Interviewer: The target is a response regulatory domain-containing protein from Pedobacter.

Target sequence: MAKRIFVLEDDQGISEIVEMVLESEGYQVSCFSNVASFNAALSAPPADLYLLDIMLPDGNGLEVRKSLSQNELTSKQPVLVMSAHTNSPEDINWPGPQYFIAKPFDIAELTERIASLIKD

Starting minibinder: SEEEREEIREQRRRRKELFEKFMKILEKFKIPEKAEEFKEEAEKLLEKFPAEDALFIVKALYKILGEPSELNPPLKKVFEELIEKLEEKAAQ

A model of the two together, with the target as the first chain:
Amino acid sequence: MAKRIFVLEDDQGISEIVEMVLESEGYQVSCFSNVASFNAALSAPPADLYLLDIMLPDGNGLEVRKSLSQNELTSKQPVLVMSAHTNSPEDINWPGPQYFIAKPFDIAELTERIASLIKD
Amino acid sequence: SEEEREEIREQRRRRKELFEKFMKILEKFKIPEKAEEFKEEAEKLLEKFPAEDALFIVKALYKILGEPSELNPPLKKVFEELIEKLEEKAAQ
């Protein structure tokens, strides 16, 4: 069965490219442009990975990551955050740098990071 | 309407085809010494697609691949030139 990825990204161009890349790797992808629609879609079974941008029109992806970690449904699932170079080092260090990917990023780096996190 | 839904599906198919072909060209020519060859091959590909689809894909890739690193300024310049040209075409 295909692994499922939820993508939270408000830029339609970035979202569409990420979806194309991940689908070409065999993932089933659902994309959300805001926090409200992302949260409304959370249900059992959880996605196999959550890919979050930090800057969103109705919130902050780091707060979404915190919420996912506190929700029993999603707390065991990996979360990868797309970060800008100007983000705080403190935010990058928790739960660890492997859970962040800096923009700009190589497409191969994105796919390799996601595959690593989904494997365990 | 069904006509609108089919137009969206066709647009997505065109954009996926363009993305896949553009990435092959980029991988082949992404070193600084080959920036002009990249531009020539990219222009040939992009002219086969509606300007708005080409602009959408090239702009999105520019954002994802980023403001090009200091290591590849010629490639950054080519992306900017392609975007400018496509913006002019889309406005016509």
């Amino acid at each position: 069965m295909a692994k499922r990825i939820f993508v939270l990204e408000d830029d339609q161009g970035i979202s569409e490219i990420v979806e194309m890349v991940l689908e070409s790797e065999g993932y089933q992808v659902s994309c959300f442009s805001n926090v409200a629609s992302f949260n409304a879609a959370l249900s059992a079974p959880p996605a196999d990975l959550y890919l979050l941008d930090i800057m969103l029109p109705d919130g902050n992806g780091l707060e979404v990551r915190k919420s996912l970690s506190q929700n029993e449904l999603t707390s065991k699932q990996p979360v990868l955050v797309m970060s800008a170079h100007t983000n705080s080092p403190e935010d990058i260090n928790w739960p660890g740098p492997q859970y962040f990917i800096a923009k700009p990023f190589d497409i191969a780096e994105l796919t390799e990071r996601i595959a690593s996190l989904i494997k365990d | 309407s069904e006509e609108e839904r089919e137009e969206i599906r066709e647009q997505r198919r065109r954009r996926k085809e363009l993305f896949e072909k553009f990435m092959k060209i980029l991988e082949k020519f992404k070193i600084p010494e080959k920036a002009e060859e990249f531009k020539e091959e990219a222009e040939k590909l992009l002219e086969k697609f509606p300007a708005e689809d080409a602009l959408f894909i090239v702009k999105a890739l520019y954002k994802i691949l980023g403001e090009p690193s200091e290591l590849n300024p010629p490639l950054k310049k080519v992306f900017e030139e392609l975007i400018e040209k496509l913006e002019e075409k889309a406005a016509q």

Designer: All structures and binding effects here are computed rather than measured.

Interviewer: Should the binder's L65K+G66Y variant bind worse than the starting design?

Designer: Yes, it is predicted to. In helix 3, Lys65 only grazes the target's Pro104 to Asp106 loop, and Tyr66 loses glycine's faint contact with Pro104. Neighbouring Ile64 also loses its backbone hydrogen bond to the target's Phe105, which may explain the decline. The start remains our working design.

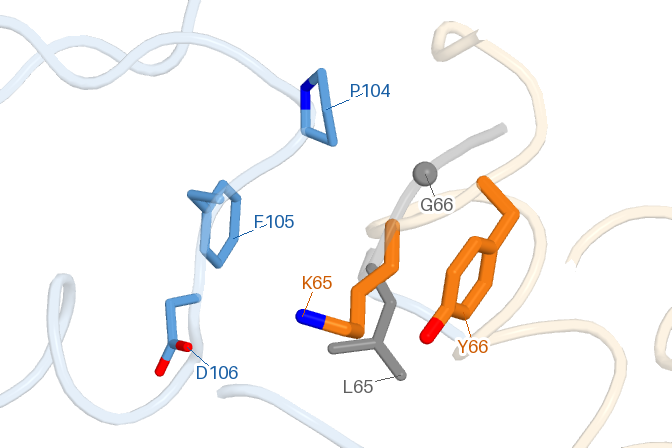
L65K+G66Y near the target's Pro104, Phe105 and Asp106, with old side chains gray, new ones orange and target residues blue. Dashes in these pictures mark polar contacts in a single prediction; the description keeps to bonds found in a majority of the models.

Interviewer: What is the impact of E2P+R12F+F56L+L71K?

Designer: Predicted binding strength increases greatly. In helix 1, Arg12 only brushed the target's Glu16, whereas Phe12 lies against Glu16, Glu19 and Met20, plausibly burying more nonpolar surface. In helix 3, Leu56 keeps the target's Gln12 and Gly13 but releases Glu16, and the binder's Ala60 shifts from the target's Ile17 to Ile14. Positions 2 and 71 make no lasting contact. Credit cannot be divided, and all four carry forward.

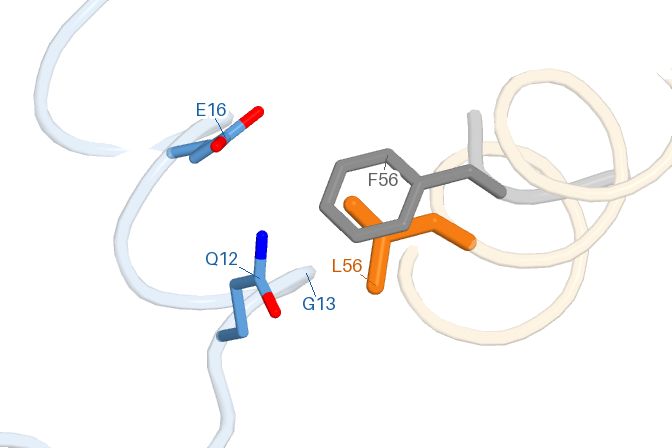
F56L beside the target's Gln12, Gly13 and Glu16.

Interviewer: Would binding be better or worse after F19I+M23Y+K63L+I64W?

Designer: Far worse in the prediction, with no reliable bound arrangement. Previously, Phe19 covered the target's Ile17, Met20, Val21 and Ile107, and Met23 met Ile107. Lys63 formed a salt bridge with the target's Asp11, while Ile64 nestled against Ile14, Ile17 and Phe105. Reshaping so much probably spoils the fit, but no single substitution can be blamed.

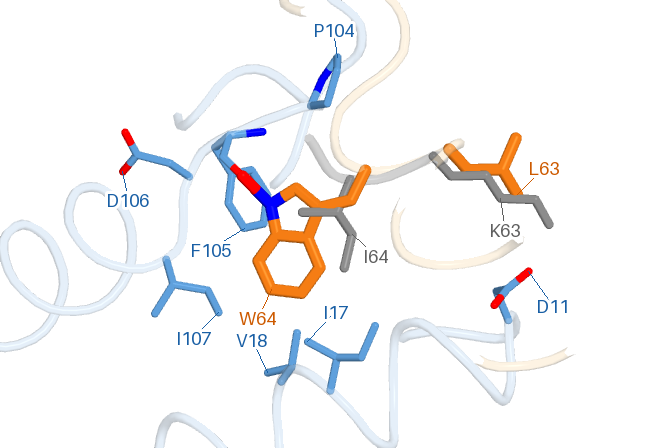
I64W and K63L near the target's Asp11, Ile17 and Phe105.

Interviewer: Does F12K+I64Y sacrifice binding strength?

Designer: Yes, a great deal in the model. Lys12 gives up phenylalanine's packing and merely skims the target's Glu19. Tyr64 keeps the backbone hydrogen bond, but trades packing on the target's Ile17 and Phe105 for Asp11 and Lys103. The binder's Lys63 also slips off Ile14. Lost hydrophobic contact is a likely cause.

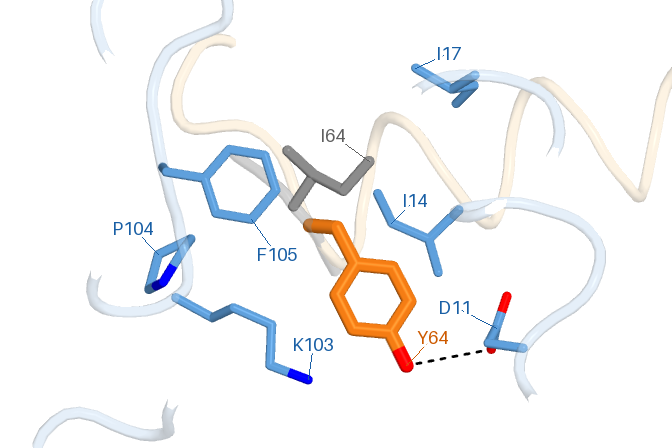
I64Y among the target's Asp11, Ile14, Ile17, Lys103 and Phe105.

Interviewer: Should G66F bind worse than the working design?

Designer: No, it should bind better, and we keep it. Like glycine, Phe66 hardly reaches the target's Pro104. However, the binder's Ser69 now rests on that proline, while Phe19 loses the target's Ile107. The benefit may be indirect, through repositioning the loop after helix 3.

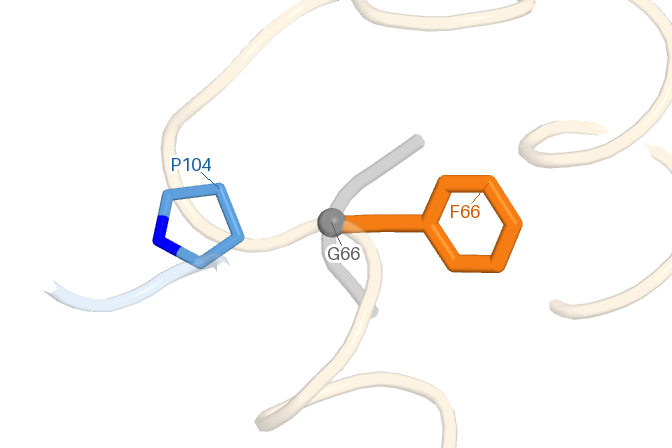
G66F near the target's Pro104.

Interviewer: How does L56Y affect binding?

Designer: Computed strength drops sharply. Leucine sat against the target's Gln12 and Gly13. Tyrosine adds hydrogen bonds to their backbone and to Glu16, but the binder's Ala60 loses the target's Ile14. Perhaps the ring keeps helix 3 from settling closely, and the hydrogen bonds cannot compensate.

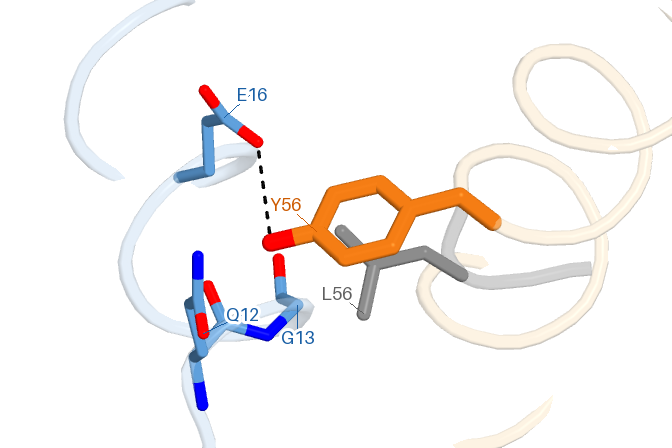
L56Y beside the target's Gln12, Gly13 and Glu16.

Interviewer: Better or worse after E3G?

Designer: Neither, it should be similar. Position 3, at the start of helix 1, has no stable target contact with either residue. The working design stands.

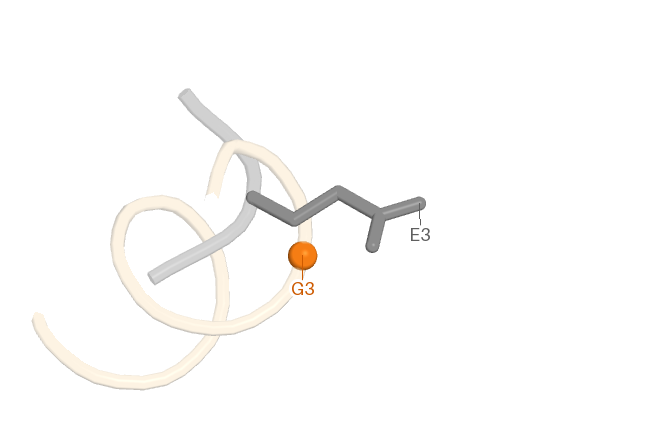
E3G, with no target residue close enough to draw.

Interviewer: Does I8E cost any strength?

Designer: No, predicted strength is preserved. Neither isoleucine nor glutamate at this helix 1 position engages the target, so the charge probably goes unnoticed. We retain Ile8.

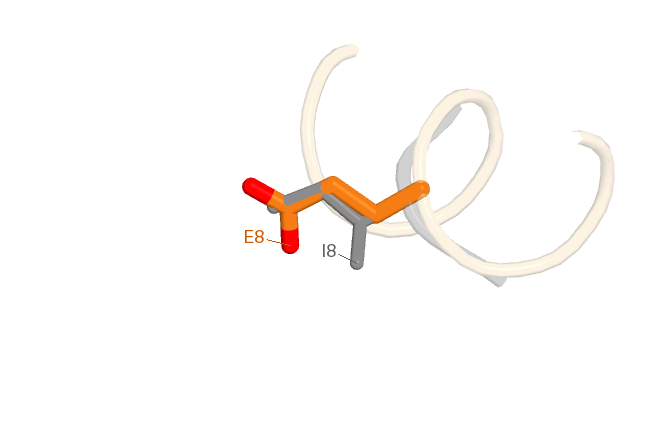
I8E, with no target residue nearby to show.

Interviewer: Should E88K bind worse than the working design?

Designer: No, about the same is expected. This charge reversal lies in helix 4, without a steady target contact before or after, and is not adopted.

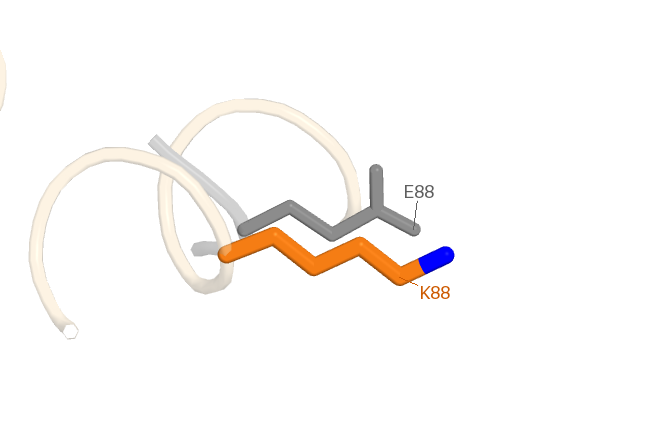
E88K, with no target residue in drawing range.

Interviewer: What does R15L do?

Designer: Modelled binding strength decreases greatly. Arg15 in helix 1 forms a salt bridge with the target's Glu16. Leucine still touches that glutamate but cannot balance its charge, suggesting that the pairing matters more than contact alone.

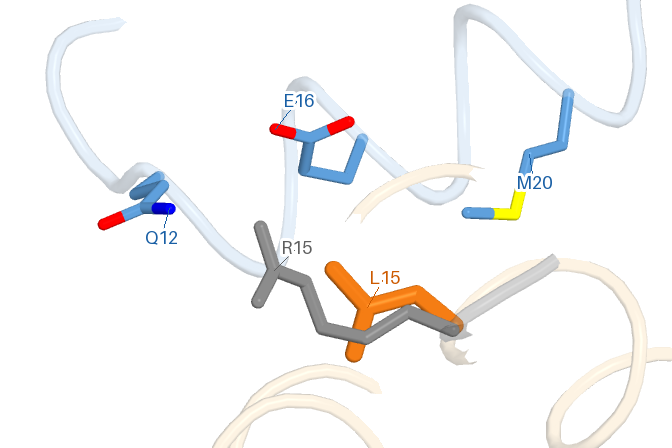
R15L near the target's Gln12, Glu16 and Met20.

Interviewer: Would the binder bind better or worse after E3G+P68G?

Designer: Better, by prediction, and both join the working design. Gly3 still makes no contact. In the loop, Pro68 lightly touched the target's Lys103 and Pro104, while Gly68 grazes His85 instead. Since E3G alone changed little, P68G is the likelier cause. Added flexibility might help, but these faint contacts do not explain the gain.

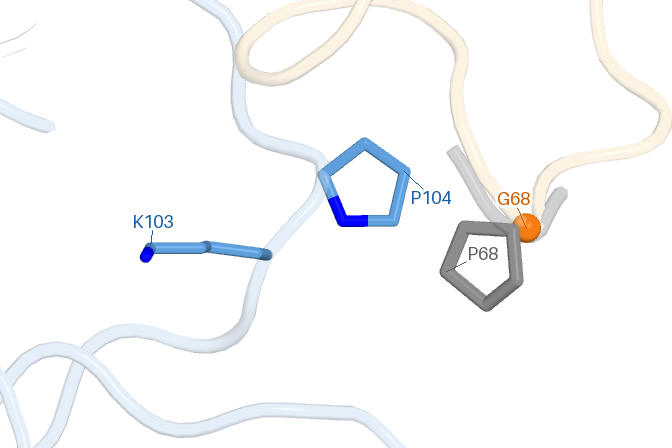
P68G near the target's Lys103 and Pro104.

Interviewer: Does R15E sacrifice strength?

Designer: Yes, the model says it does. The salt bridge disappears and a negative charge sits close to the target's Glu16, where repulsion is likely. As with leucine, the target's glutamate loses its positive partner.

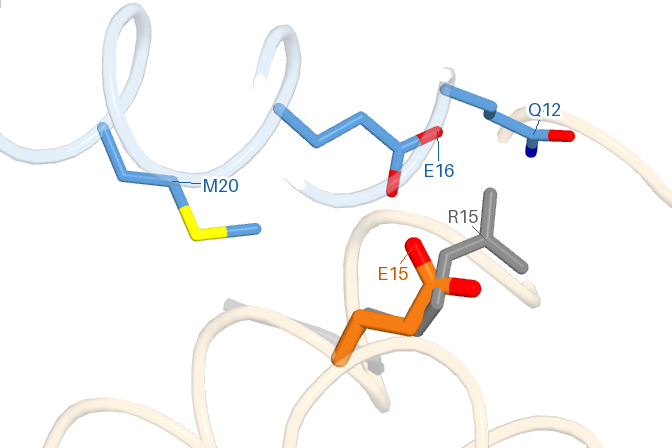
R15E near the target's Gln12, Glu16 and Met20.

Interviewer: Should F12L+R15W+F19A+L56R bind worse than the working design?

Designer: Yes, it should bind far worse. Leu12 loses hold of the target, and Ala19 retains Met20 but abandons Ile17 and Val21. Trp15 leans on the target's Glu16 and Ile17 without a salt bridge. Arg56 pairs with Glu16 instead, leaving Gln12 and Gly13. The binder's Met23 gains the target's Met20 and Val21, but the new contacts apparently cannot offset the combined losses.

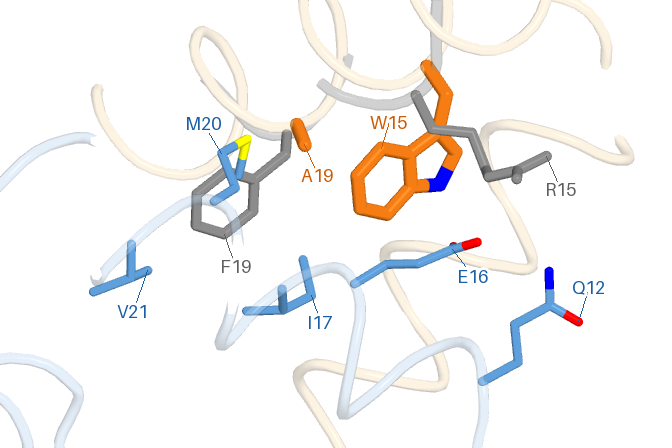
R15W and F19A near the target's Glu16, Ile17, Met20 and Val21.

Interviewer: What is the effect of K63F?

Designer: Predicted strength decreases. Lysine suits this spot, its charged tip pairing with the target's Asp11 and its side chain lying against Ile14. Phenylalanine loses the salt bridge and scarcely meets Ile14, so its hydrophobic ring seems to offer little in return.

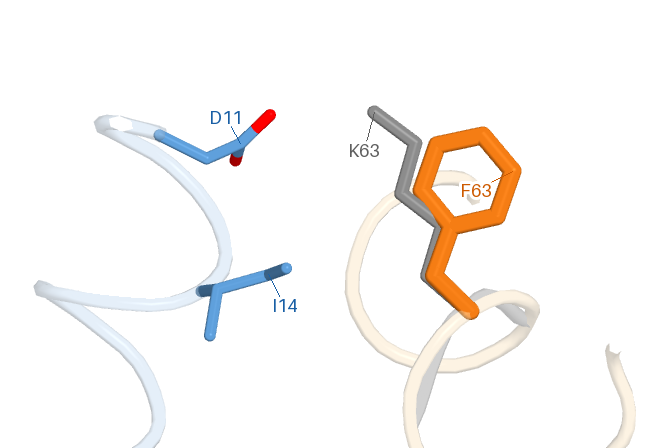
K63F beside the target's Asp11 and Ile14.

Interviewer: Better or worse after F12R+L56F?

Designer: Worse, according to the computation. Both restore starting residues. Arg12 forms salt bridges with the target's Glu16 and Glu19 but loses Met20. Phe56 regains Glu16, while the binder's Ala60 loses the target's Ile14, as it did with Tyr56. Either substitution could be responsible, and extra salt bridges evidently do not guarantee a gain.

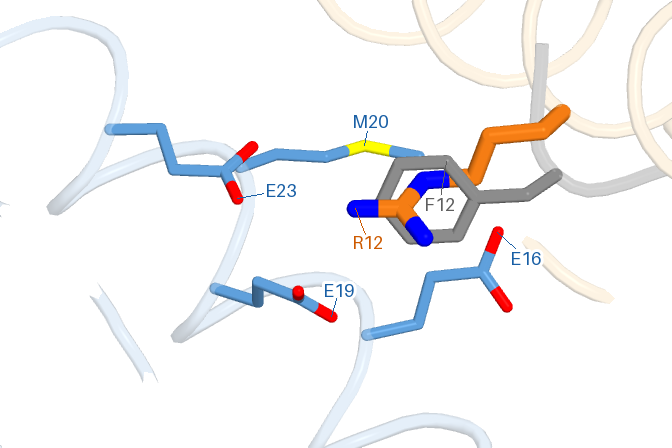
F12R near the target's Glu16, Glu19, Met20 and Glu23.

Interviewer: Does K16I give up binding strength?

Designer: Yes, a loss is predicted. Both residues contact the target's Met20 from helix 1, but with isoleucine the binder's Phe12 loses the target's Glu19. The branched side chain may disturb that neighbour, and lysine's charge may also suit the target's acidic helix.

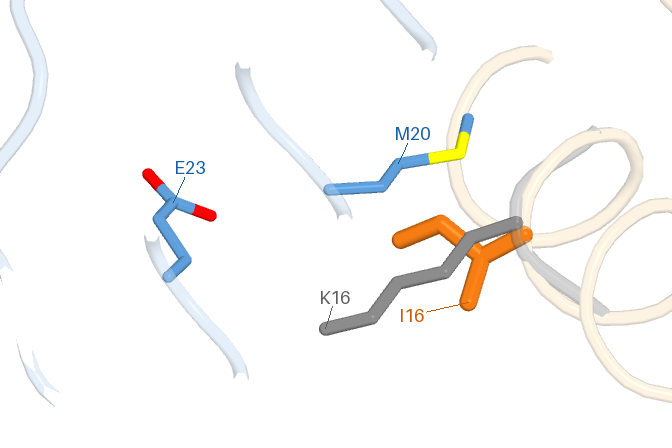
K16I near the target's Met20 and Glu23.

Interviewer: Which design is best overall?

Designer: The one carrying E2P+E3G+R12F+F56L+G66F+P68G+L71K. It is predicted to bind far better than the start, with a confidently modelled interface.

Final sequence: SPGEREEIREQFRRRKELFEKFMKILEKFKIPEKAEEFKEEAEKLLEKFPAEDALLIVKALYKILFEGSEKNPPLKKVFEELIEKLEEKAAQ

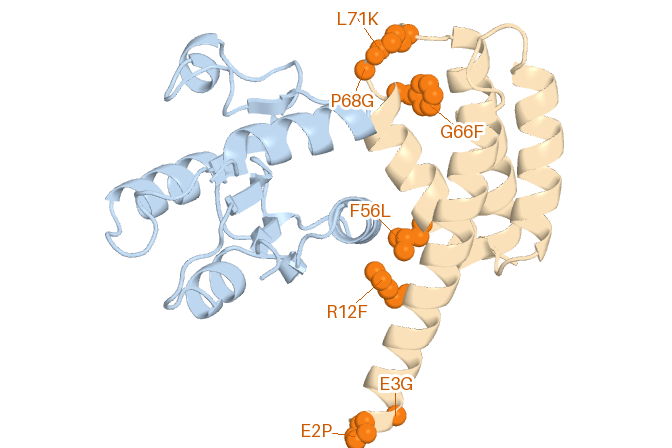
The final complex, with the target pale blue, the binder pale orange and side chains that differ from the start as orange spheres.

Interviewer: What does this target want from a binder?

Designer: The predictions favor hydrophobic coverage of the target's helix, flanked by matched charges. From binder helix 1, Phe12 covers the target's Glu16, Glu19 and Met20, while Phe19 covers Ile17, Met20 and Val21. From helix 3, Ala60, Leu61 and Ile64 gather around the target's Ile17, and Ile64 hydrogen bonds to Phe105 through the backbone. Positive residues suit binder positions 15 and 63, opposite the target's Glu16 and Asp11, and lysine is preferred to isoleucine at 16.

Leucine is favored at binder position 56, with Phe66 and Gly68 near the Ser69 contact on the target's Pro104. The predictions argue against tyrosine at 56 and against removing either salt bridge. Aromatics at 64 and replacements for Phe12 or Phe19 also fare poorly, though only combinations test them. Substitutions at 3, 8 and 88, away from the interface, make little predicted difference alone.